# Minibinder variants against a DUF29 family protein from Cyanophyceae

Target sequence: MEEILTLHELLLAGDVNRALAIVEEMEEMGLTAIRNRIRSYSKILLIHLIKQAAEKRSTRSWELSIQNSVDEILNTNQRSAGSYYIKRDELTAILEKVYGLALKAAAIEAFEGRHEAEELAAMVDRPEILQQALKMIAPEQ

Starting binder: SQEQRIDLAARIIKRLLMEVILGTGDERVIVFFHGGFEKEVQEGVLRRLDDPRREMLLRILAKYANQ

Here is the predicted structure of the unmutated complex.
């Protein structure tokens, strides 16, 4: 709370440099929450990409879930125009870390739940799905 | 410069709106953005937000204006 009052006053006074230093510290302290939110939506994204790949079809509902997940990840990750909190390498690690959980969740839904996660894993290409997801959520350039 | 002030104010607001999304509450948005900034800064911040974030900010400001 006090740091926010300080930021308000510094920007009123035009002291951009001191304000920037405080903002950078504040953003660093908040990175865990940002990572957690991105991880949660990355799981949802992967669930739907796995279902599309396994069932070789899509639905309007699945496409909406994918787009919403991608939008939430990009909006959560954006620090400023062209600046992002979580870089490509860390996004890759997040996707890899949550893939197994996404596969298990996808197995409950895909084919009306008729396949165990191991069977569903055999129907899809994990590296291809991870690459597809990363292409959607990684900041360009 | 004035542009740098607006850019940084928008960056702060985006971060505070993130806290609202994460469930921490909206009081810090008001502490930061309530009063004091000239119209150019206020309008500049609003222009730098995407539509969902702009709507969030306007709802928060309206909520506290009624209190």
């Amino acid at each position: 709370m006090e740091e926010i009052l300080t930021l308000h006053e510094l920007l009123l006074a035009g002291d951009v440099n001191r304000a920037l230093a405080i903002v950078e510290e504040m953003e660093e302290m908040g990175l865990t929450a940002i990572r957690n939110r991105i991880r949660s939506y990355s799981k949802i994204l992967l669930i739907h990409l796995i279902k599309q790949a396994a069932e070789k079809r899509s639905t309007r509902s699945w496409e909406l879930s994918i787009q919403n997940s991608v939008d939430e990840i990009l909006n959560t990750n954006q620090r400023s125009a062209g600046s992002y909190y979580i870089k490509r390498d860390e996004l890759t690690a997040i996707l890899e870390k949550v893939y197994g959980l996404a596969l298990k969740a996808a197995a409950i839904e895909a084919f009306e739940g008729r396949h165990e996660a191991e069977e569903l894993a055999a129907m899809v290409d994990r590296p291809e799905i991870l690459q597809q997801a990363l292409k959607m959520i990684a900041p360009e350039q | 410069s004035q542009e740098q002030r607006i850019d940084l104010a928008a960056r702060i607001i985006k971060r505070l709106l993130m806290e609202v999304i994460l469930g921490t509450g909206d009081e810090r948005v008001i502490v930061f953005f309530h009063g004091g900034f000239e119209k150019e800064v206020q309008e500049g911040v609003l222009r730098r937000l995407d539509d969902p974030r702009r709507e969030m900010l306007l709802r928060i400001l309206a909520k506290y204006a009624n209190q």

The structures and binding effects described here may be plausible, but all were computed and none was measured.

1. Ile12Lys changed a residue in the binder's first helix that rested against target Leu7 and Val23. The mutant was predicted to bind far worse than the start, which remained the working design. It could not be placed reliably on the target, probably because a charged side chain is costly to bury among hydrophobic ones.

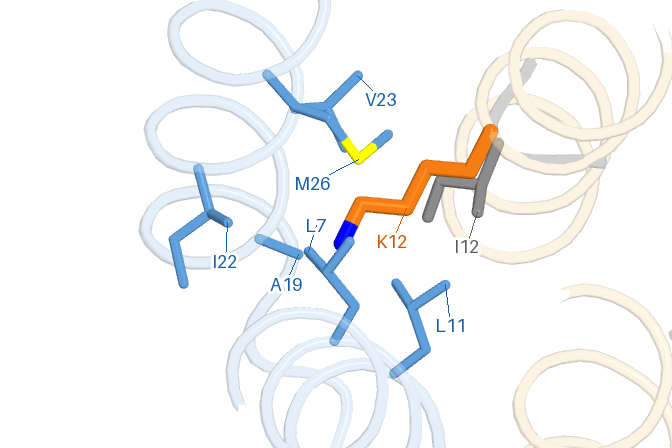
Ile12Lys overlaid on the earlier pose, with the old side chain gray, the new one orange and target residues, including Leu7 and Val23, blue. The close-ups each come from a single predicted structure, whose polar contacts are dashed; a bond that most other predictions lack is treated as absent in the text.

2. Glu27Val replaced an acid in the binder's second helix that only grazed target Met1. Predicted binding was worse, and no dependable pose emerged. So marginal a contact did not explain the loss.

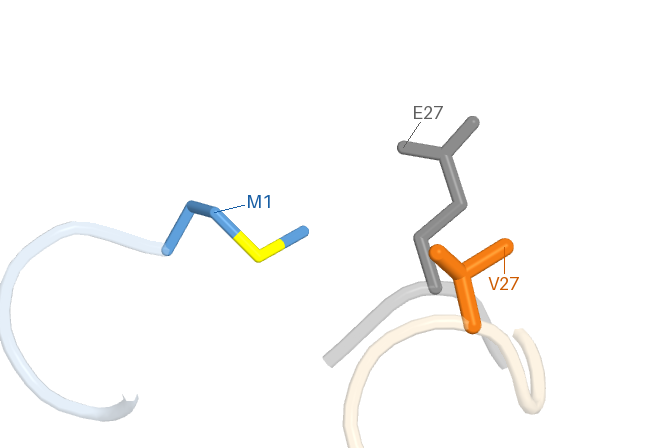
Glu27Val beside target Met1.

3. Arg15Val shortened a first-helix side chain lying against target Met26 and Glu27. This mutant was predicted to bind better and became the working design. Valine kept both partners, suggesting that compact packing served here without a positive charge. Elsewhere, binder Leu22 and Arg53 gained hydrogen bonds to the target, while binder Phe32 lost its own.

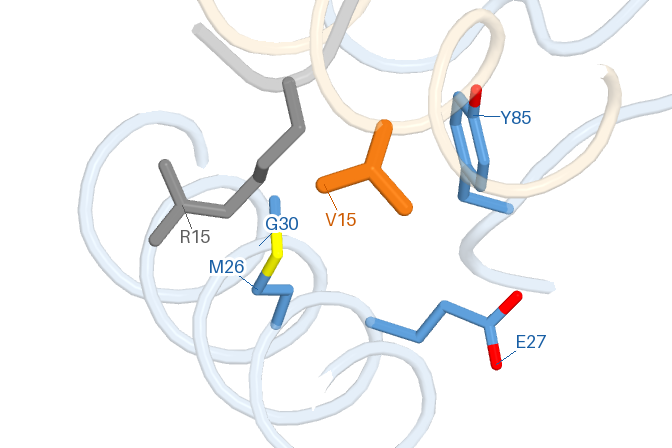
Arg15Val with target Met26, Glu27, Gly30 and Tyr85.

4. Met18Pro altered a first-helix residue that touched target Gly30, Ile34 and Tyr85. The prediction was for far worse binding than the working design. Proline made no lasting contact, and nearby binder Val15 and Leu22 lost interactions too. Lacking a backbone amide hydrogen, it probably distorted the helix as well as removing methionine's packing.

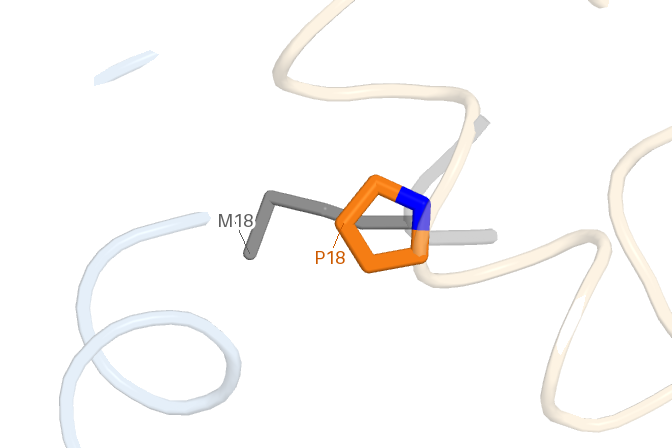
Met18Pro, with the previous binder superimposed on the new pose.

5. Arg5Asp reversed the charge of a first-helix residue hydrogen-bonded to the backbone of target Leu11. The mutant was predicted to bind far worse. Its placement was uncertain, but an aspartate side chain normally cannot donate a hydrogen bond and would probably sit poorly beside a backbone carbonyl.

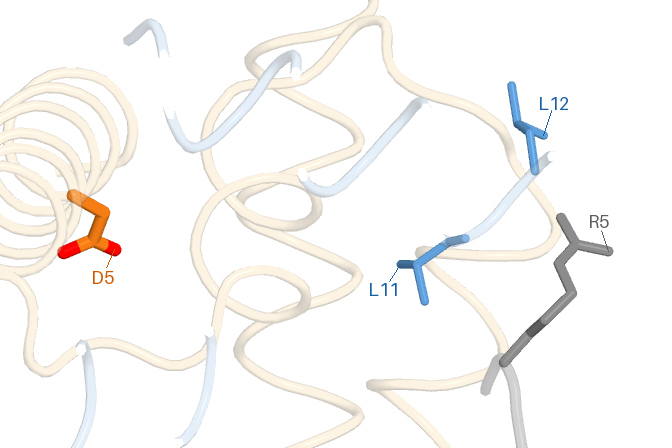
Arg5Asp overlaid on the earlier pose, near target Leu11 and Leu12.

6. Asp50Ile replaced a binder loop residue in contact with target Ser80. Modelled binding was far worse, with no trustworthy pose to inspect. Aspartate often stabilizes turns, so a branched hydrophobic residue may have upset the loop's shape.

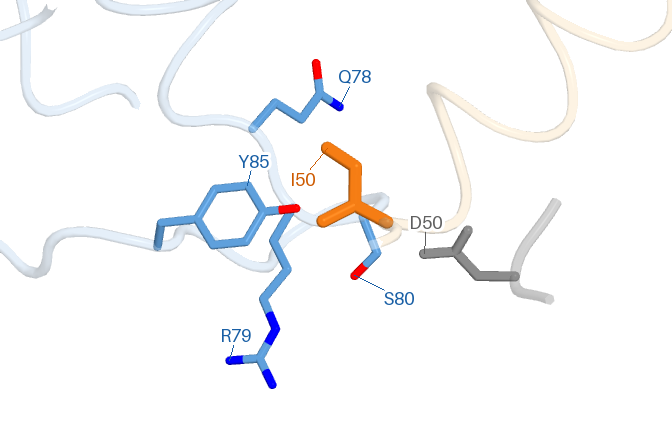
Asp50Ile overlaid on the earlier pose, near target Gln78, Arg79, Ser80 and Tyr85.

7. Arg5Asn put a neutral amide in place of the arginine bonded to the backbone of target Leu11. It was predicted to bind about as well, and arginine was retained. Asparagine preserved the bond. Taken with the aspartate result, this suggested that the position needed a hydrogen-bond donor more than length or positive charge.

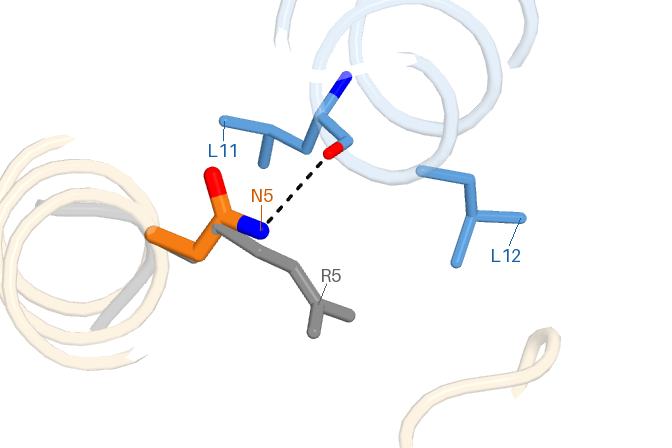
Arg5Asn with target Leu11 and Leu12.

8. Leu16Trp enlarged a first-helix residue nestled against target Ile4 and Met26. Far worse binding was predicted. No convincing complex formed in the model, possibly because the indole ring was too bulky for the space leucine occupied.

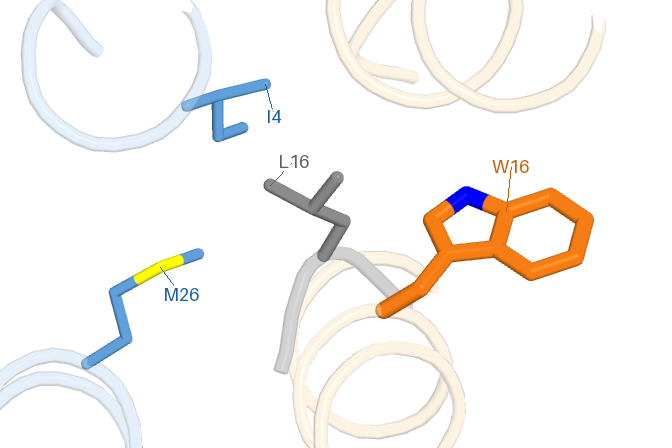
Leu16Trp with target Ile4 and Met26.

9. Leu22Gln changed a first-helix residue that leaned on target Ile34 and hydrogen-bonded through its backbone to target Arg37. The mutant was predicted to bind far worse. Glutamine merely brushed target Arg37 and Thr76. Its polar end was probably a poor substitute for the hydrophobic packing that held this part of the helix in place.

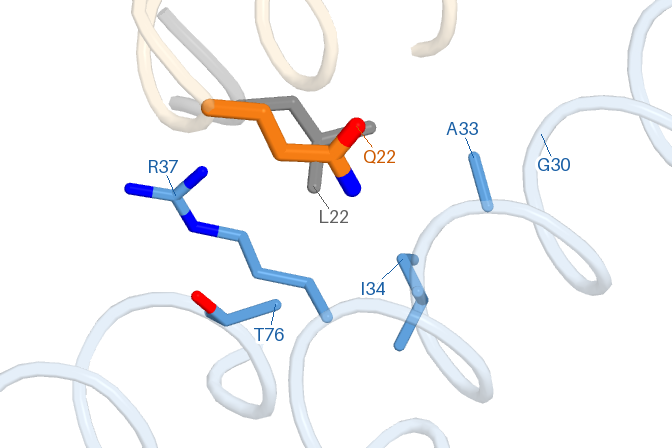
Leu22Gln with target Ala33, Ile34, Arg37 and Thr76.

10. Phe32Val removed a second-helix aromatic ring that lay against target Ile4 and Leu11. Binding was predicted to be worse. Valine found no steady partner, and the salt bridge from binder Arg28 to target Glu3 also disappeared. The side chain was probably too short to reach the hydrophobic surface.

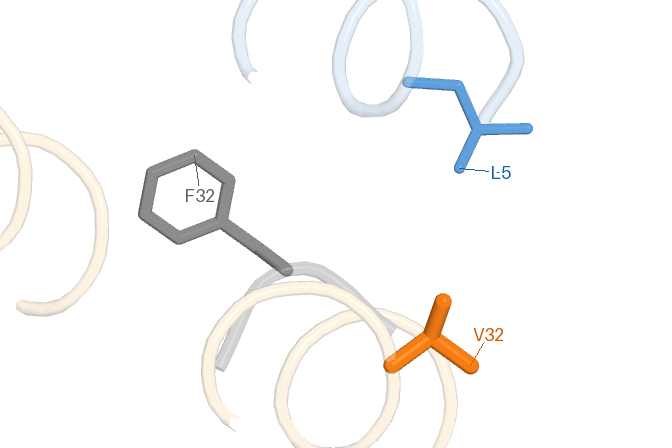
Phe32Val near target Leu5, with the previous binder superimposed on the new pose.

11. Arg28Glu reversed a second-helix charge that paired with target Glu3, on a side chain also touching target Ile4. This mutant was predicted to bind worse. Glutamate instead contacted target Met1 and hydrogen-bonded to its backbone, which apparently did not make up for losing the salt bridge beside an acidic stretch.

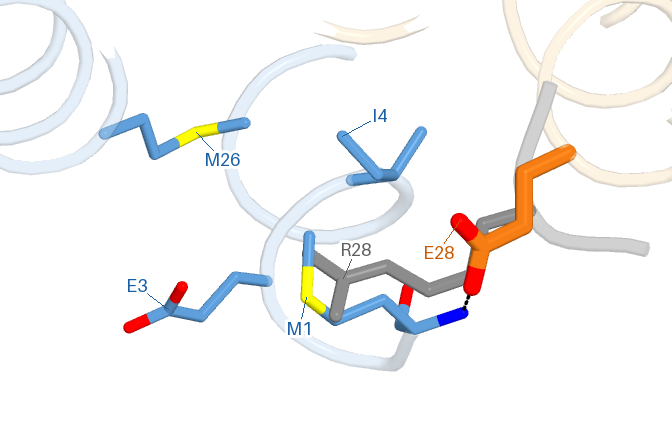
Arg28Glu with target Met1, Glu3 and Ile4.

12. Phe32Met exchanged the ring on target Ile4 and Leu11 for a flexible chain. Predicted binding was essentially unchanged, and phenylalanine stayed. Methionine reached target Ile4 and Leu7, although binder Arg5 and Leu8 lost contacts. Compared with valine, it suggested that hydrophobic reach mattered more than aromaticity.

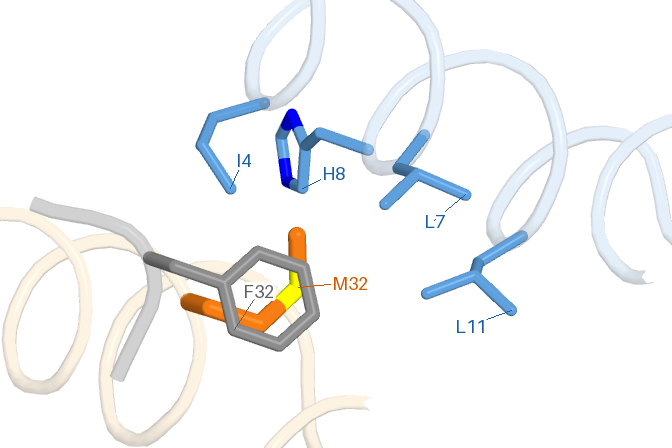
Phe32Met with target Ile4, Leu7, His8 and Leu11.

13. Arg53Gln replaced a fourth-helix residue hydrogen-bonded to the backbone of target Gln78 and Arg79. The mutant was predicted to bind much like the working design and was not carried forward. Glutamine only skimmed target Arg79, so those bonds probably added little, perhaps because water could satisfy the loop equally well.

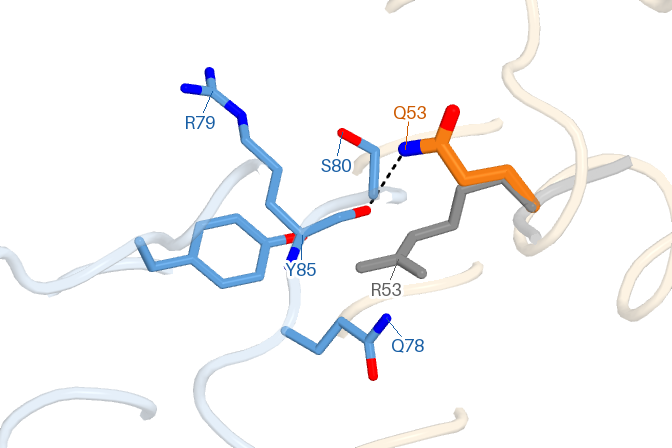
Arg53Gln with target Gln78, Arg79, Ser80 and Tyr85.

14. Ile12Ala trimmed the first-helix side chain facing target Leu7 and Val23. It was predicted to bind far better and joined Val15 in the working design. Alanine touched target Met26. Binder Val31 and Phe37 gained packing against target Leu5 and Leu12, respectively, and the backbone of binder Phe32 again bonded to target His8. The smaller residue probably let the surrounding surfaces settle together.

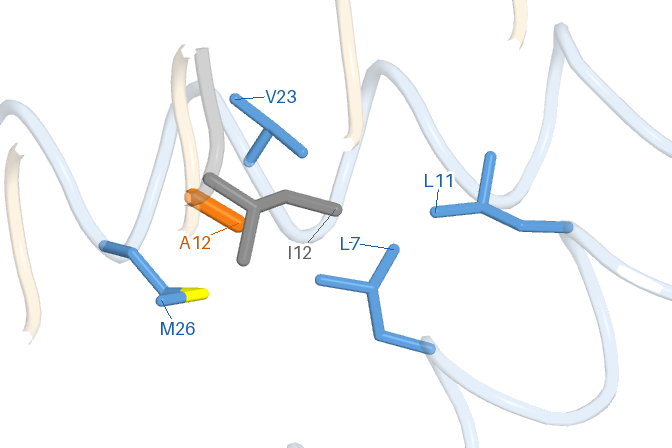
Ile12Ala with target Leu7, Leu11, Val23 and Met26.

15. Ile21Arg changed a first-helix residue that made only glancing contact with target Arg37 and Asn75. Better binding was predicted, and the replacement was kept. Arginine hydrogen-bonded to the backbone of target Asn75 and Gln78, its length and donor groups apparently suiting this polar edge.

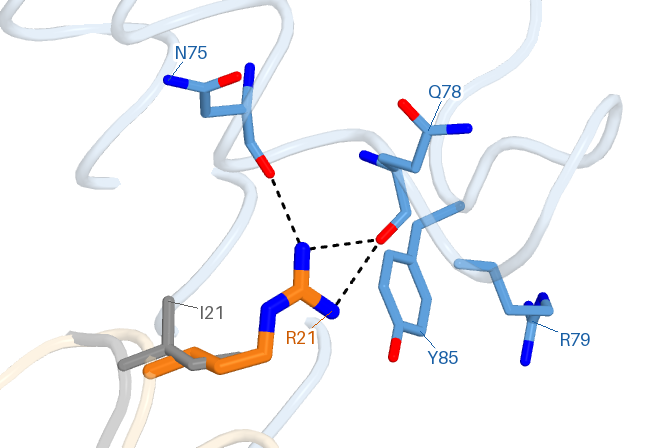
Ile21Arg with target Asn75, Gln78, Arg79 and Tyr85.

16. Ala12Ile restored the starting residue where alanine touched target Met26, now with binder Arg21 present. The mutant was predicted to bind far worse, so alanine stayed. Isoleucine regained target Leu7 and Val23, but contacts shifted elsewhere: among the losses were binder Gln4 against target Val16 and the salt bridge from binder Arg28 to target Glu2. Extra bulk here again seemed to disturb the wider fit.

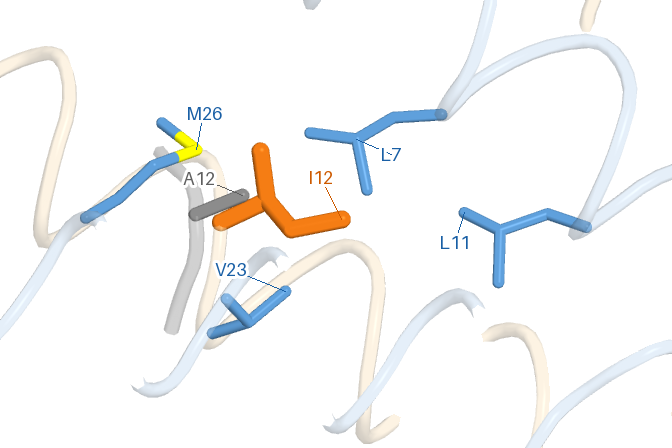
Ala12Ile with target Leu7, Leu11, Val23 and Met26.

17. Gly36Trp added a large side chain to a binder loop that lightly touched target His8 and Leu12. Predicted binding was far worse, and the mutant had no reliable position on the target. The ring may have clashed, or the loop may have needed backbone angles that favor glycine.

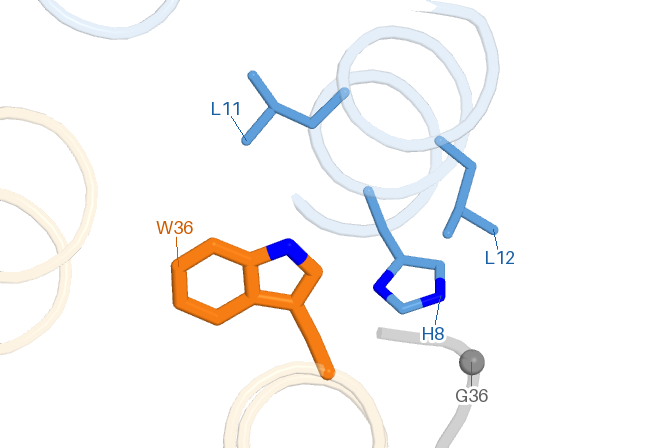
Gly36Trp overlaid on the earlier pose, near target His8, Leu11 and Leu12.

The best design overall was Ile12Ala/Arg15Val/Ile21Arg. It was predicted to bind far better than the start, with a confidently modelled interface.

Final binder: SQEQRIDLAARAIKVLLMEVRLGTGDERVIVFFHGGFEKEVQEGVLRRLDDPRREMLLRILAKYANQ

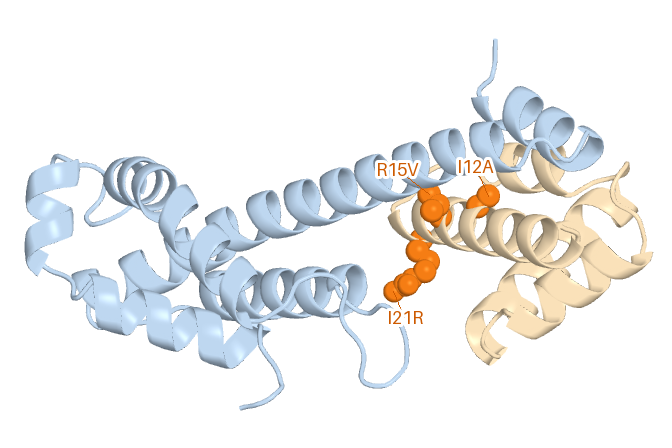
The whole final complex, with the target pale blue, the binder pale orange and the Ile12Ala/Arg15Val/Ile21Arg side chains as orange spheres.

The predictions favored a closely fitted hydrophobic face against the target's helices. Along the binder's first helix, Leu8 covered target Leu11, Val16, Ala19, Leu20 and Val23, although it was never varied. Small side chains did best at binder positions 12 and 15, with alanine and valine both meeting target Met26. Binder Leu16, Met18 and Leu22 extended the packing from target Ile4 across to Ile34 and Arg37. On the second helix, position 32 called for a long hydrophobic residue, either phenylalanine or methionine, and the untested loop residue Phe37 covered target His8, Leu11 and Leu12.

Around that face, the predictions favored hydrogen-bond donors aimed at the target backbone: arginine or asparagine at binder position 5, and arginine at 21. They also preferred a positive charge at binder position 28, opposite target Glu2 and Glu3. Binder Arg11 paired with target Glu27 but went untested, while position 53 tolerated glutamine. On the binder, the predictions argued against bulk or charge at 12, acids at 5 and 28, tryptophan at 16 and 36, proline at 18, a polar residue at 22 and a short one at 32. For less clear reasons, they also disfavored branched hydrophobic replacements for the binder's Glu27 and Asp50.